Interviewer: The target is Stage V sporulation protein S: MEVLKVSSKSNPNSVAGALAGVLREKGSAEIQAIGAGALNQAVKAVAIARGFVAPSGMDLICIPAFTDVEIDGEERTAIKLIVEPR

The starting nanobody, numbered sequentially along its chain, is: QLQLVESGGGLVQAGGSLRLSCTASGSAILMGWFRQGPGKEREFVAYIVVDNGKNYYADSVKGRFTISRDNAKNTLYLQMNSLKSEDTAVYYCAAYRIRGGEAYTVWGKGTRVTVSS

Here is the predicted structure of the unmutated complex.
Amino acid sequence: MEVLKVSSKSNPNSVAGALAGVLREKGSAEIQAIGAGALNQAVKAVAIARGFVAPSGMDLICIPAFTDVEIDGEERTAIKLIVEPR
Amino acid sequence: QLQLVESGGGLVQAGGSLRLSCTASGSAILMGWFRQGPGKEREFVAYIVVDNGKNYYADSVKGRFTISRDNAKNTLYLQMNSLKSEDTAVYYCAAYRIRGGEAYTVWGKGTRVTVSS
């Protein structure tokens, strides 16, 4: 499963394009976001990708969960979004 | 309403090349090519992310087709090399947009590509 890291400065259109590519190639994807701004961009990207892949018969679901990541030697709690076709 | 005008289709021998063009009258988030062969469902070929230029391909065309976009002319291209008979199809330009909170795909009328053996 390929991981897409999203920040509050990420472009949702660009993340959606990458997400659709991972889904077509790997069948599922994971997005990681820390903080409200990053999460907003991640959810927007899923929404955009969902509309883009629908004509190809792919119907996406998004499963949020907690995960821990390490940044600058410190453990931080992130949200991961598991994205896959239903 | 966004309009897409394709061109560049035609008859070509196997192993040959063609370049398809699609001129868009407005902006899109993603642009790409789909195709529909005789008796088949429309299938994905390639797309490009307008904002950053990254592109993606179906496995069946990787290494043979190249998608690109000229921002100044608002024109999408598909360079098709090493063409095979199975590439015979009507090729559709597609643009994905969000307007007024609604997401939708705009389709061109298509351009026919025939690859003869």

Designer: All the structures and binding effects here are computed predictions, not measurements.

Interviewer: How does binding shift, if at all, with N to D at binder position 52?

Designer: It is predicted to shift upward, and D52 joins the baseline. Both side chains hydrogen-bond to S14, on a target helix, so the contacts alone don't explain the gain. A charged carboxylate may accept that bond more strongly than an amide.

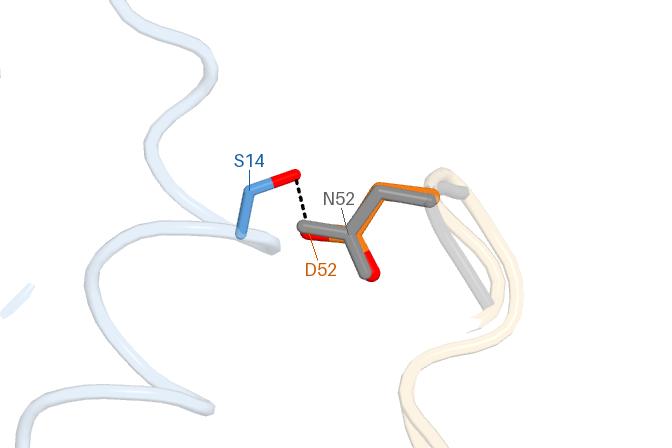
N to D at position 52 beside target S14, with the old side chain gray, the new one orange and the target blue. Throughout, dashed lines are the polar contacts of just the one model drawn; the description keeps to bonds found in a majority of the models.

Interviewer: Suppose the next swap is Y to E at position 56. What happens?

Designer: Predicted binding decreases sharply, so Y56 stays. Its ring lies against target G17 and A18, small helix residues that leave room for a flat face. Glutamate offers a charge instead, and no reliable bound arrangement emerges.

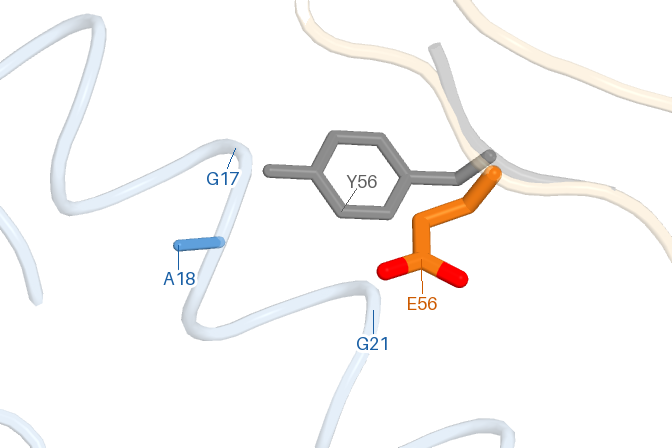
Y to E at position 56, laid onto the earlier design's pose, with target G17, A18 and G21.

Interviewer: True or false: Y to F at position 96 changes binding very little.

Designer: False; modelled binding deteriorates, and Y96 stays. Both rings contact target I48, G51 and F52, but phenylalanine lacks the hydroxyl that bonds to the I48 backbone. New contacts from binder F34 to target P55 and binder I98 to target I48 apparently don't compensate.

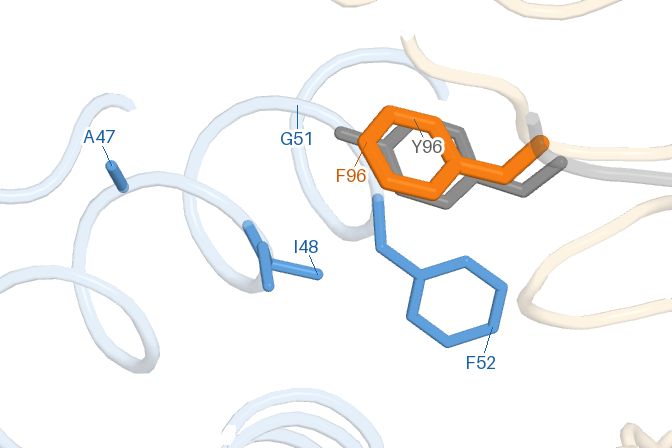
Y to F at position 96, with target I48, G51 and F52.

Interviewer: Does binding shift with Y to Q at position 56?

Designer: It shifts far downward in the prediction, and the baseline stands. The variant has no dependable placement on the target. Glutamine is neutral, which suggests that losing the ring over target G17 and A18 is costly even without adding a charge.

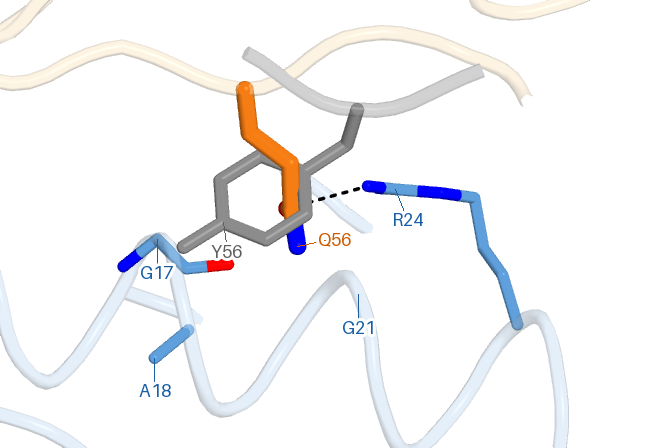
Y to Q at position 56, with target G17, A18, G21 and R24.

Interviewer: What happens with I to S at position 29?

Designer: Expected binding decreases greatly, so I29 remains. Isoleucine rests against target N13, whereas the serine variant cannot be placed with confidence. A small polar side chain probably supplies too little packing surface.

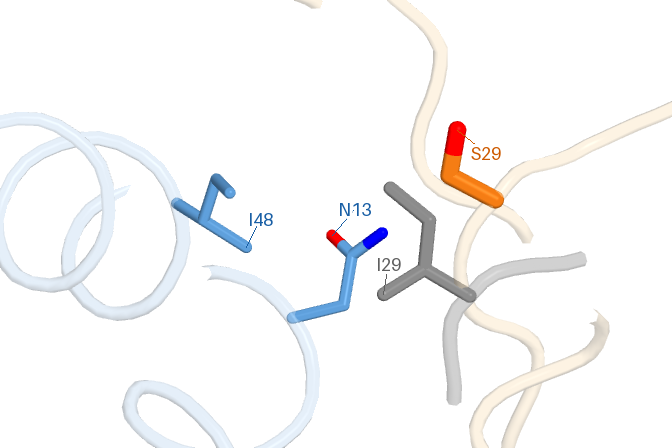
I to S at position 29, with target N13 and I48.

Interviewer: True or false: D to T at position 51 makes little difference.

Designer: False; computed binding deteriorates badly, and binder D51 is kept. It hydrogen-bonds to target N11, in a loop, and N13, in a helix. The variant's pose is uncertain, but threonine's single hydroxyl seems a poor substitute for a carboxylate serving two partners.

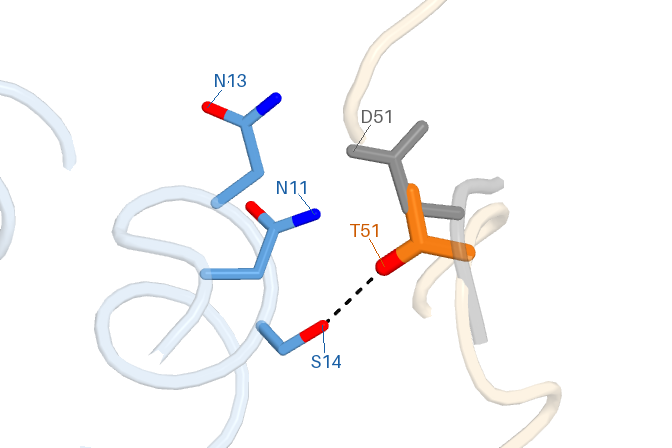
D to T at position 51, with target N11, N13 and S14.

Interviewer: How does binding respond to L to I at position 30?

Designer: The prediction shifts strongly upward, and I30 joins D52 in the baseline. Both isomers touch target F52, so the contacts leave the gain unexplained. Branching nearer the backbone may fit that ring better or steady the binder's loop.

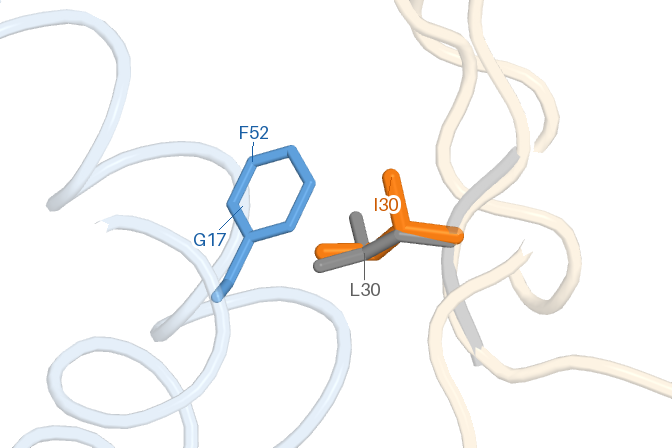
L to I at position 30, with target G17 and F52.

Interviewer: Suppose we introduce Y to R at position 96. What follows?

Designer: Predicted binding decreases steeply, so tyrosine stays. In this baseline it bonds to the backbones of target I48 and F52 while pressing against both residues and G51. Arginine gives no trustworthy pose, perhaps because a long, charged chain suits this nonpolar patch poorly.

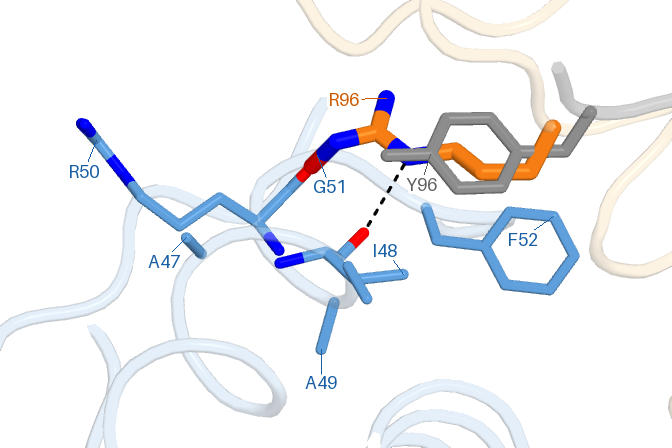
Y to R at position 96, with target A47 through F52.

Interviewer: True or false: Y to S at position 96 hardly affects binding.

Designer: False; modelled binding deteriorates severely, and the swap is dropped. Serine touches only target F52 and makes neither backbone bond, presumably because its hydroxyl cannot reach. That loss comes despite new contacts from binder I29 to target I48 and binder D51 to target N13, plus a bond from binder T105 to the target's G51 backbone.

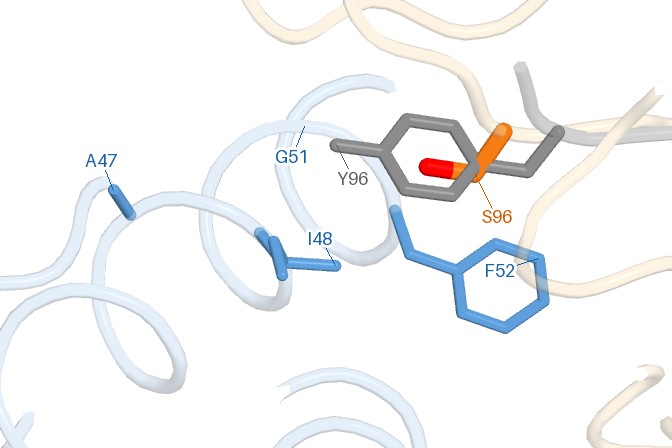
Y to S at position 96, with target I48, G51 and F52.

Interviewer: With I30 now present, how does Y to F at position 96 shift binding?

Designer: It shifts far downward in the model, so Y96 remains. The ring still meets target I48, G51 and F52, but both backbone bonds disappear. Since only the hydroxyl is removed, those bonds probably matter a great deal.

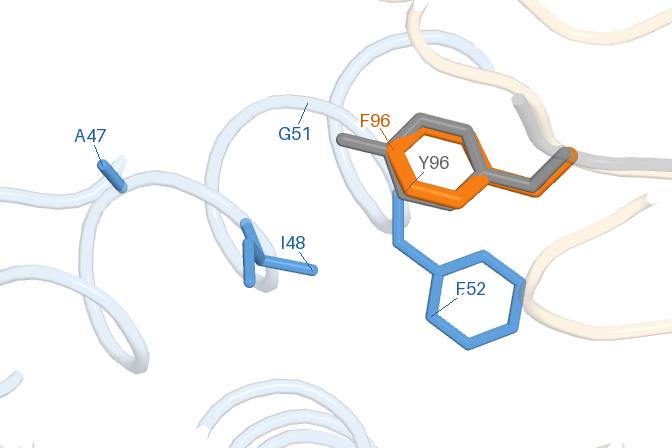
Y to F at position 96 in the I30 baseline, with target I48, G51 and F52.

Interviewer: What happens with R to L at position 97?

Designer: Predicted binding stays about put, and the baseline keeps R97. Neither side chain touches the target consistently, which may explain why exchanging a charge for a hydrophobic group matters so little.

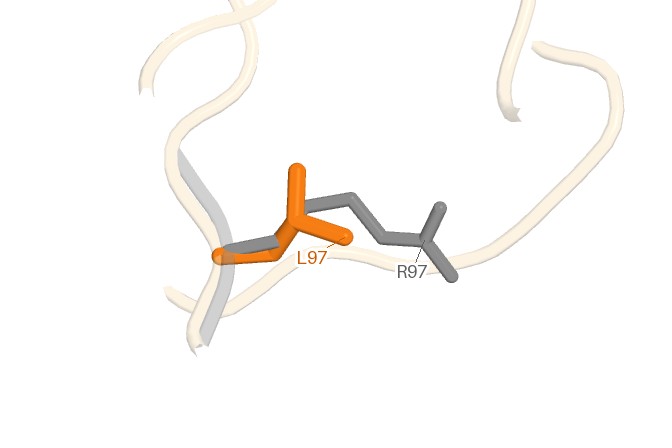
R to L at position 97, with no target residue close enough to draw.

Interviewer: True or false: Y to M at position 47 changes little.

Designer: False; expected binding deteriorates sharply, and Y47 is retained. It hydrogen-bonds to the backbone at target G17 and G21 and nestles against target G17 and F52. Methionine has neither the hydroxyl nor the rigid ring, a plausible reason that no convincing complex emerges.

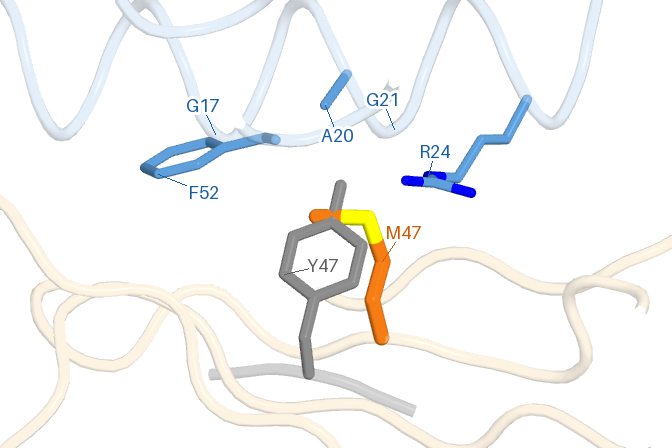
Y to M at position 47, with target G17, G21 and F52.

Interviewer: Is there any shift with Y to W at position 56?

Designer: Computed binding shifts downward, so Y56 stays. Tryptophan keeps the contacts with target G17 and A18 and adds G21. An aromatic face seems to preserve the docking, though the bulkier ring may fit less comfortably even while touching more of the helix.

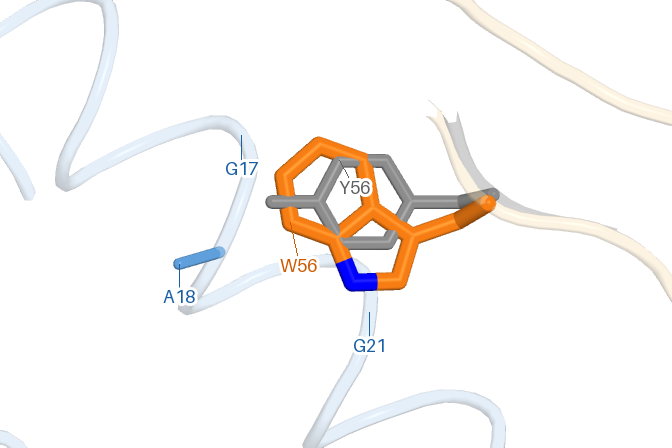
Y to W at position 56, with target G17, A18 and G21.

Interviewer: And if the swap is Y to S at position 56?

Designer: Predicted binding decreases greatly, leaving the baseline unchanged. The bound arrangement becomes uncertain. Serine has a hydroxyl but little surface to lay over target G17 and A18, which again points to the ring as the useful feature.

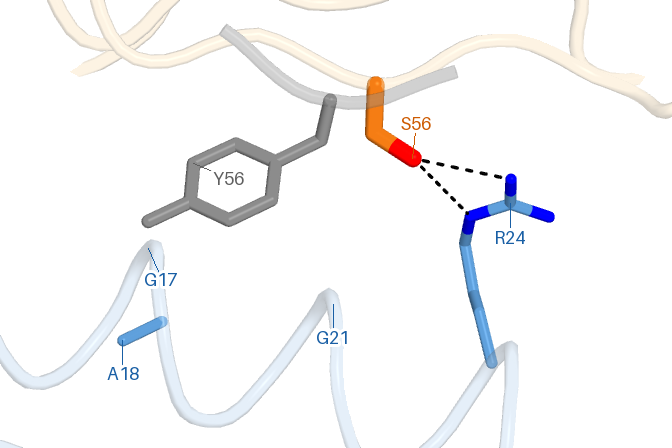
Y to S at position 56, with target G17, A18, G21 and R24.

Interviewer: True or false: Y to H at position 96 leaves binding much the same.

Designer: False; modelled binding deteriorates heavily, and tyrosine stays. The variant finds no reliable pose. Histidine is aromatic and can hydrogen-bond, but it is probably too short to cover target I48, G51 and F52 while reaching the backbone.

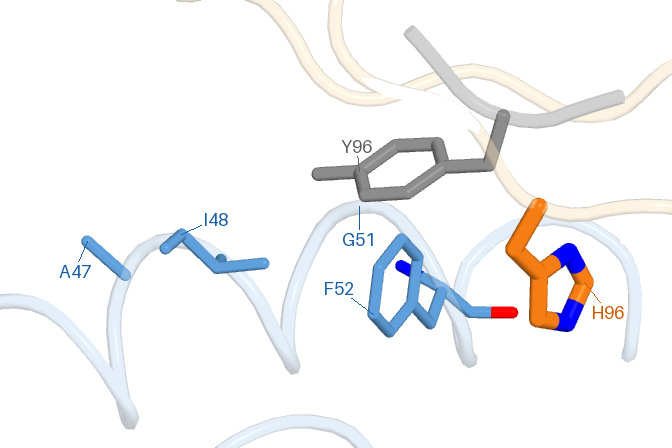
Y to H at position 96, with target I48, G51 and F52.

Interviewer: How does binding shift, if at all, with A to P at position 103?

Designer: It is predicted to shift upward, and P103 enters the baseline. Alanine makes no lasting contact, whereas proline sits against target G51. Its compact ring may suit the exposed helix surface at that glycine, and it may also stiffen the binder's loop.

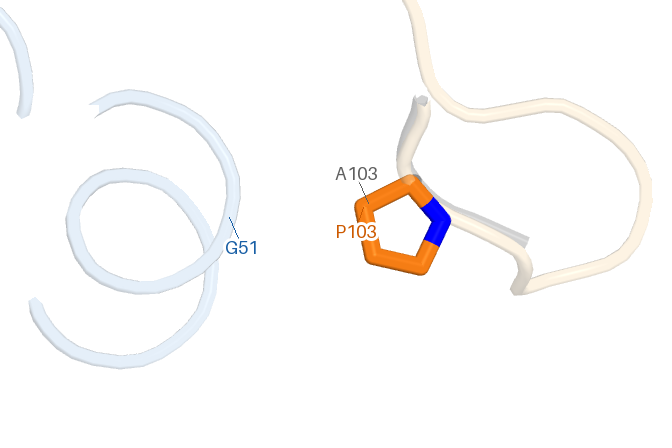
A to P at position 103, with target G51.

Interviewer: Suppose we introduce E to R at position 102. What happens?

Designer: Expected binding stays roughly level, and E102 remains. Neither residue engages the target steadily, so the reversed charge probably has no close partner to attract or repel.

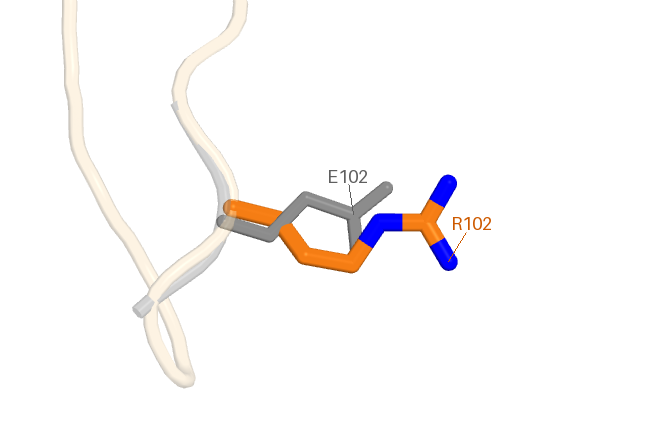
E to R at position 102, with no target residue close enough to draw.

Interviewer: True or false: Y to S at position 104 changes binding very little.

Designer: True, as predicted, and the baseline keeps Y104. Neither side chain holds a persistent target contact. Binder W107 loses its contact with target P55, apparently at little cost.

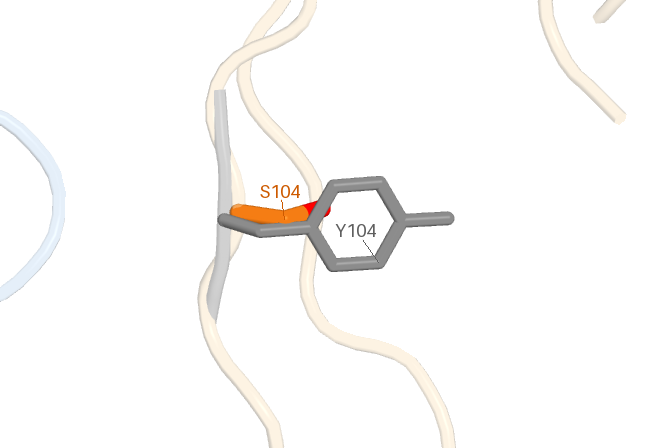
Y to S at position 104, with no target residue close enough to draw.

Interviewer: How does binding respond to Y to M at position 96?

Designer: The prediction shifts far downward, and Y96 stays. Tyrosine here bonds to the target's I48 backbone and covers I48, G51 and F52. Methionine yields no dependable complex, suggesting that hydrophobic bulk alone is insufficient.

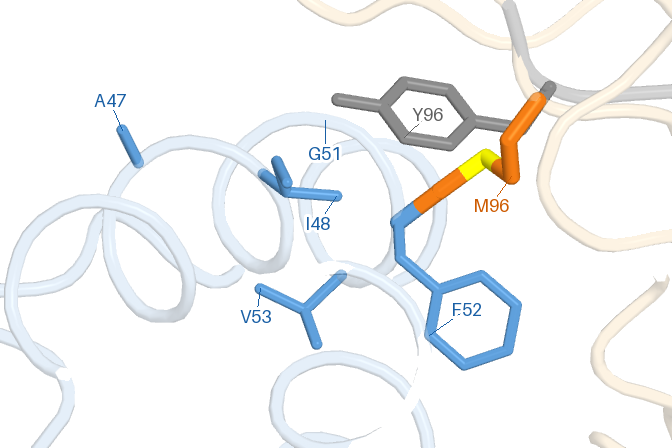
Y to M at position 96, with target I48, G51, F52 and V53.

Interviewer: Which design comes out best overall?

Designer: The one carrying I30, D52 and P103, which has a confidently modelled interface and is predicted to bind far better than the start: QLQLVESGGGLVQAGGSLRLSCTASGSAIIMGWFRQGPGKEREFVAYIVVDDGKNYYADSVKGRFTISRDNAKNTLYLQMNSLKSEDTAVYYCAAYRIRGGEPYTVWGKGTRVTVSS

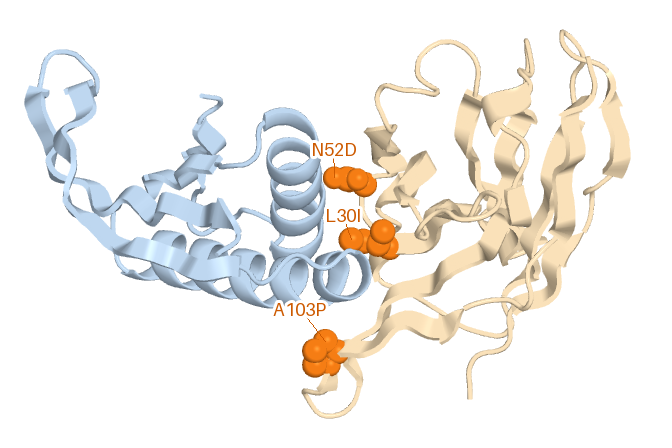
The final complex, with the target pale blue, the binder pale orange and the side chains changed from the start as orange spheres.

Interviewer: What does this target want from a binder?

Designer: The predictions favor tyrosines at binder positions 47, 56 and 96, lying against helix surfaces left open by glycines. Position 56 appears to need a ring of suitable size, position 96 needs both ring and hydroxyl, and Y47 also combines packing with backbone bonds. They favor aspartates at binder positions 51 and 52, facing target N11, N13 and S14, with nonpolar packing from binder I29, I30 and P103 against target N13, F52 and G51, respectively.

Binder F44 against target R24 and the salt bridge from binder K62 to target E25 are untested, as is binder D59, whose like charge lies near E25. The swaps at 97, 102 and 104 make little predicted difference. The changes to avoid are replacing the three interface tyrosines, even with the similar rings tried at 56 and 96, shrinking I29 to a small polar residue, and giving up the carboxylate of D51.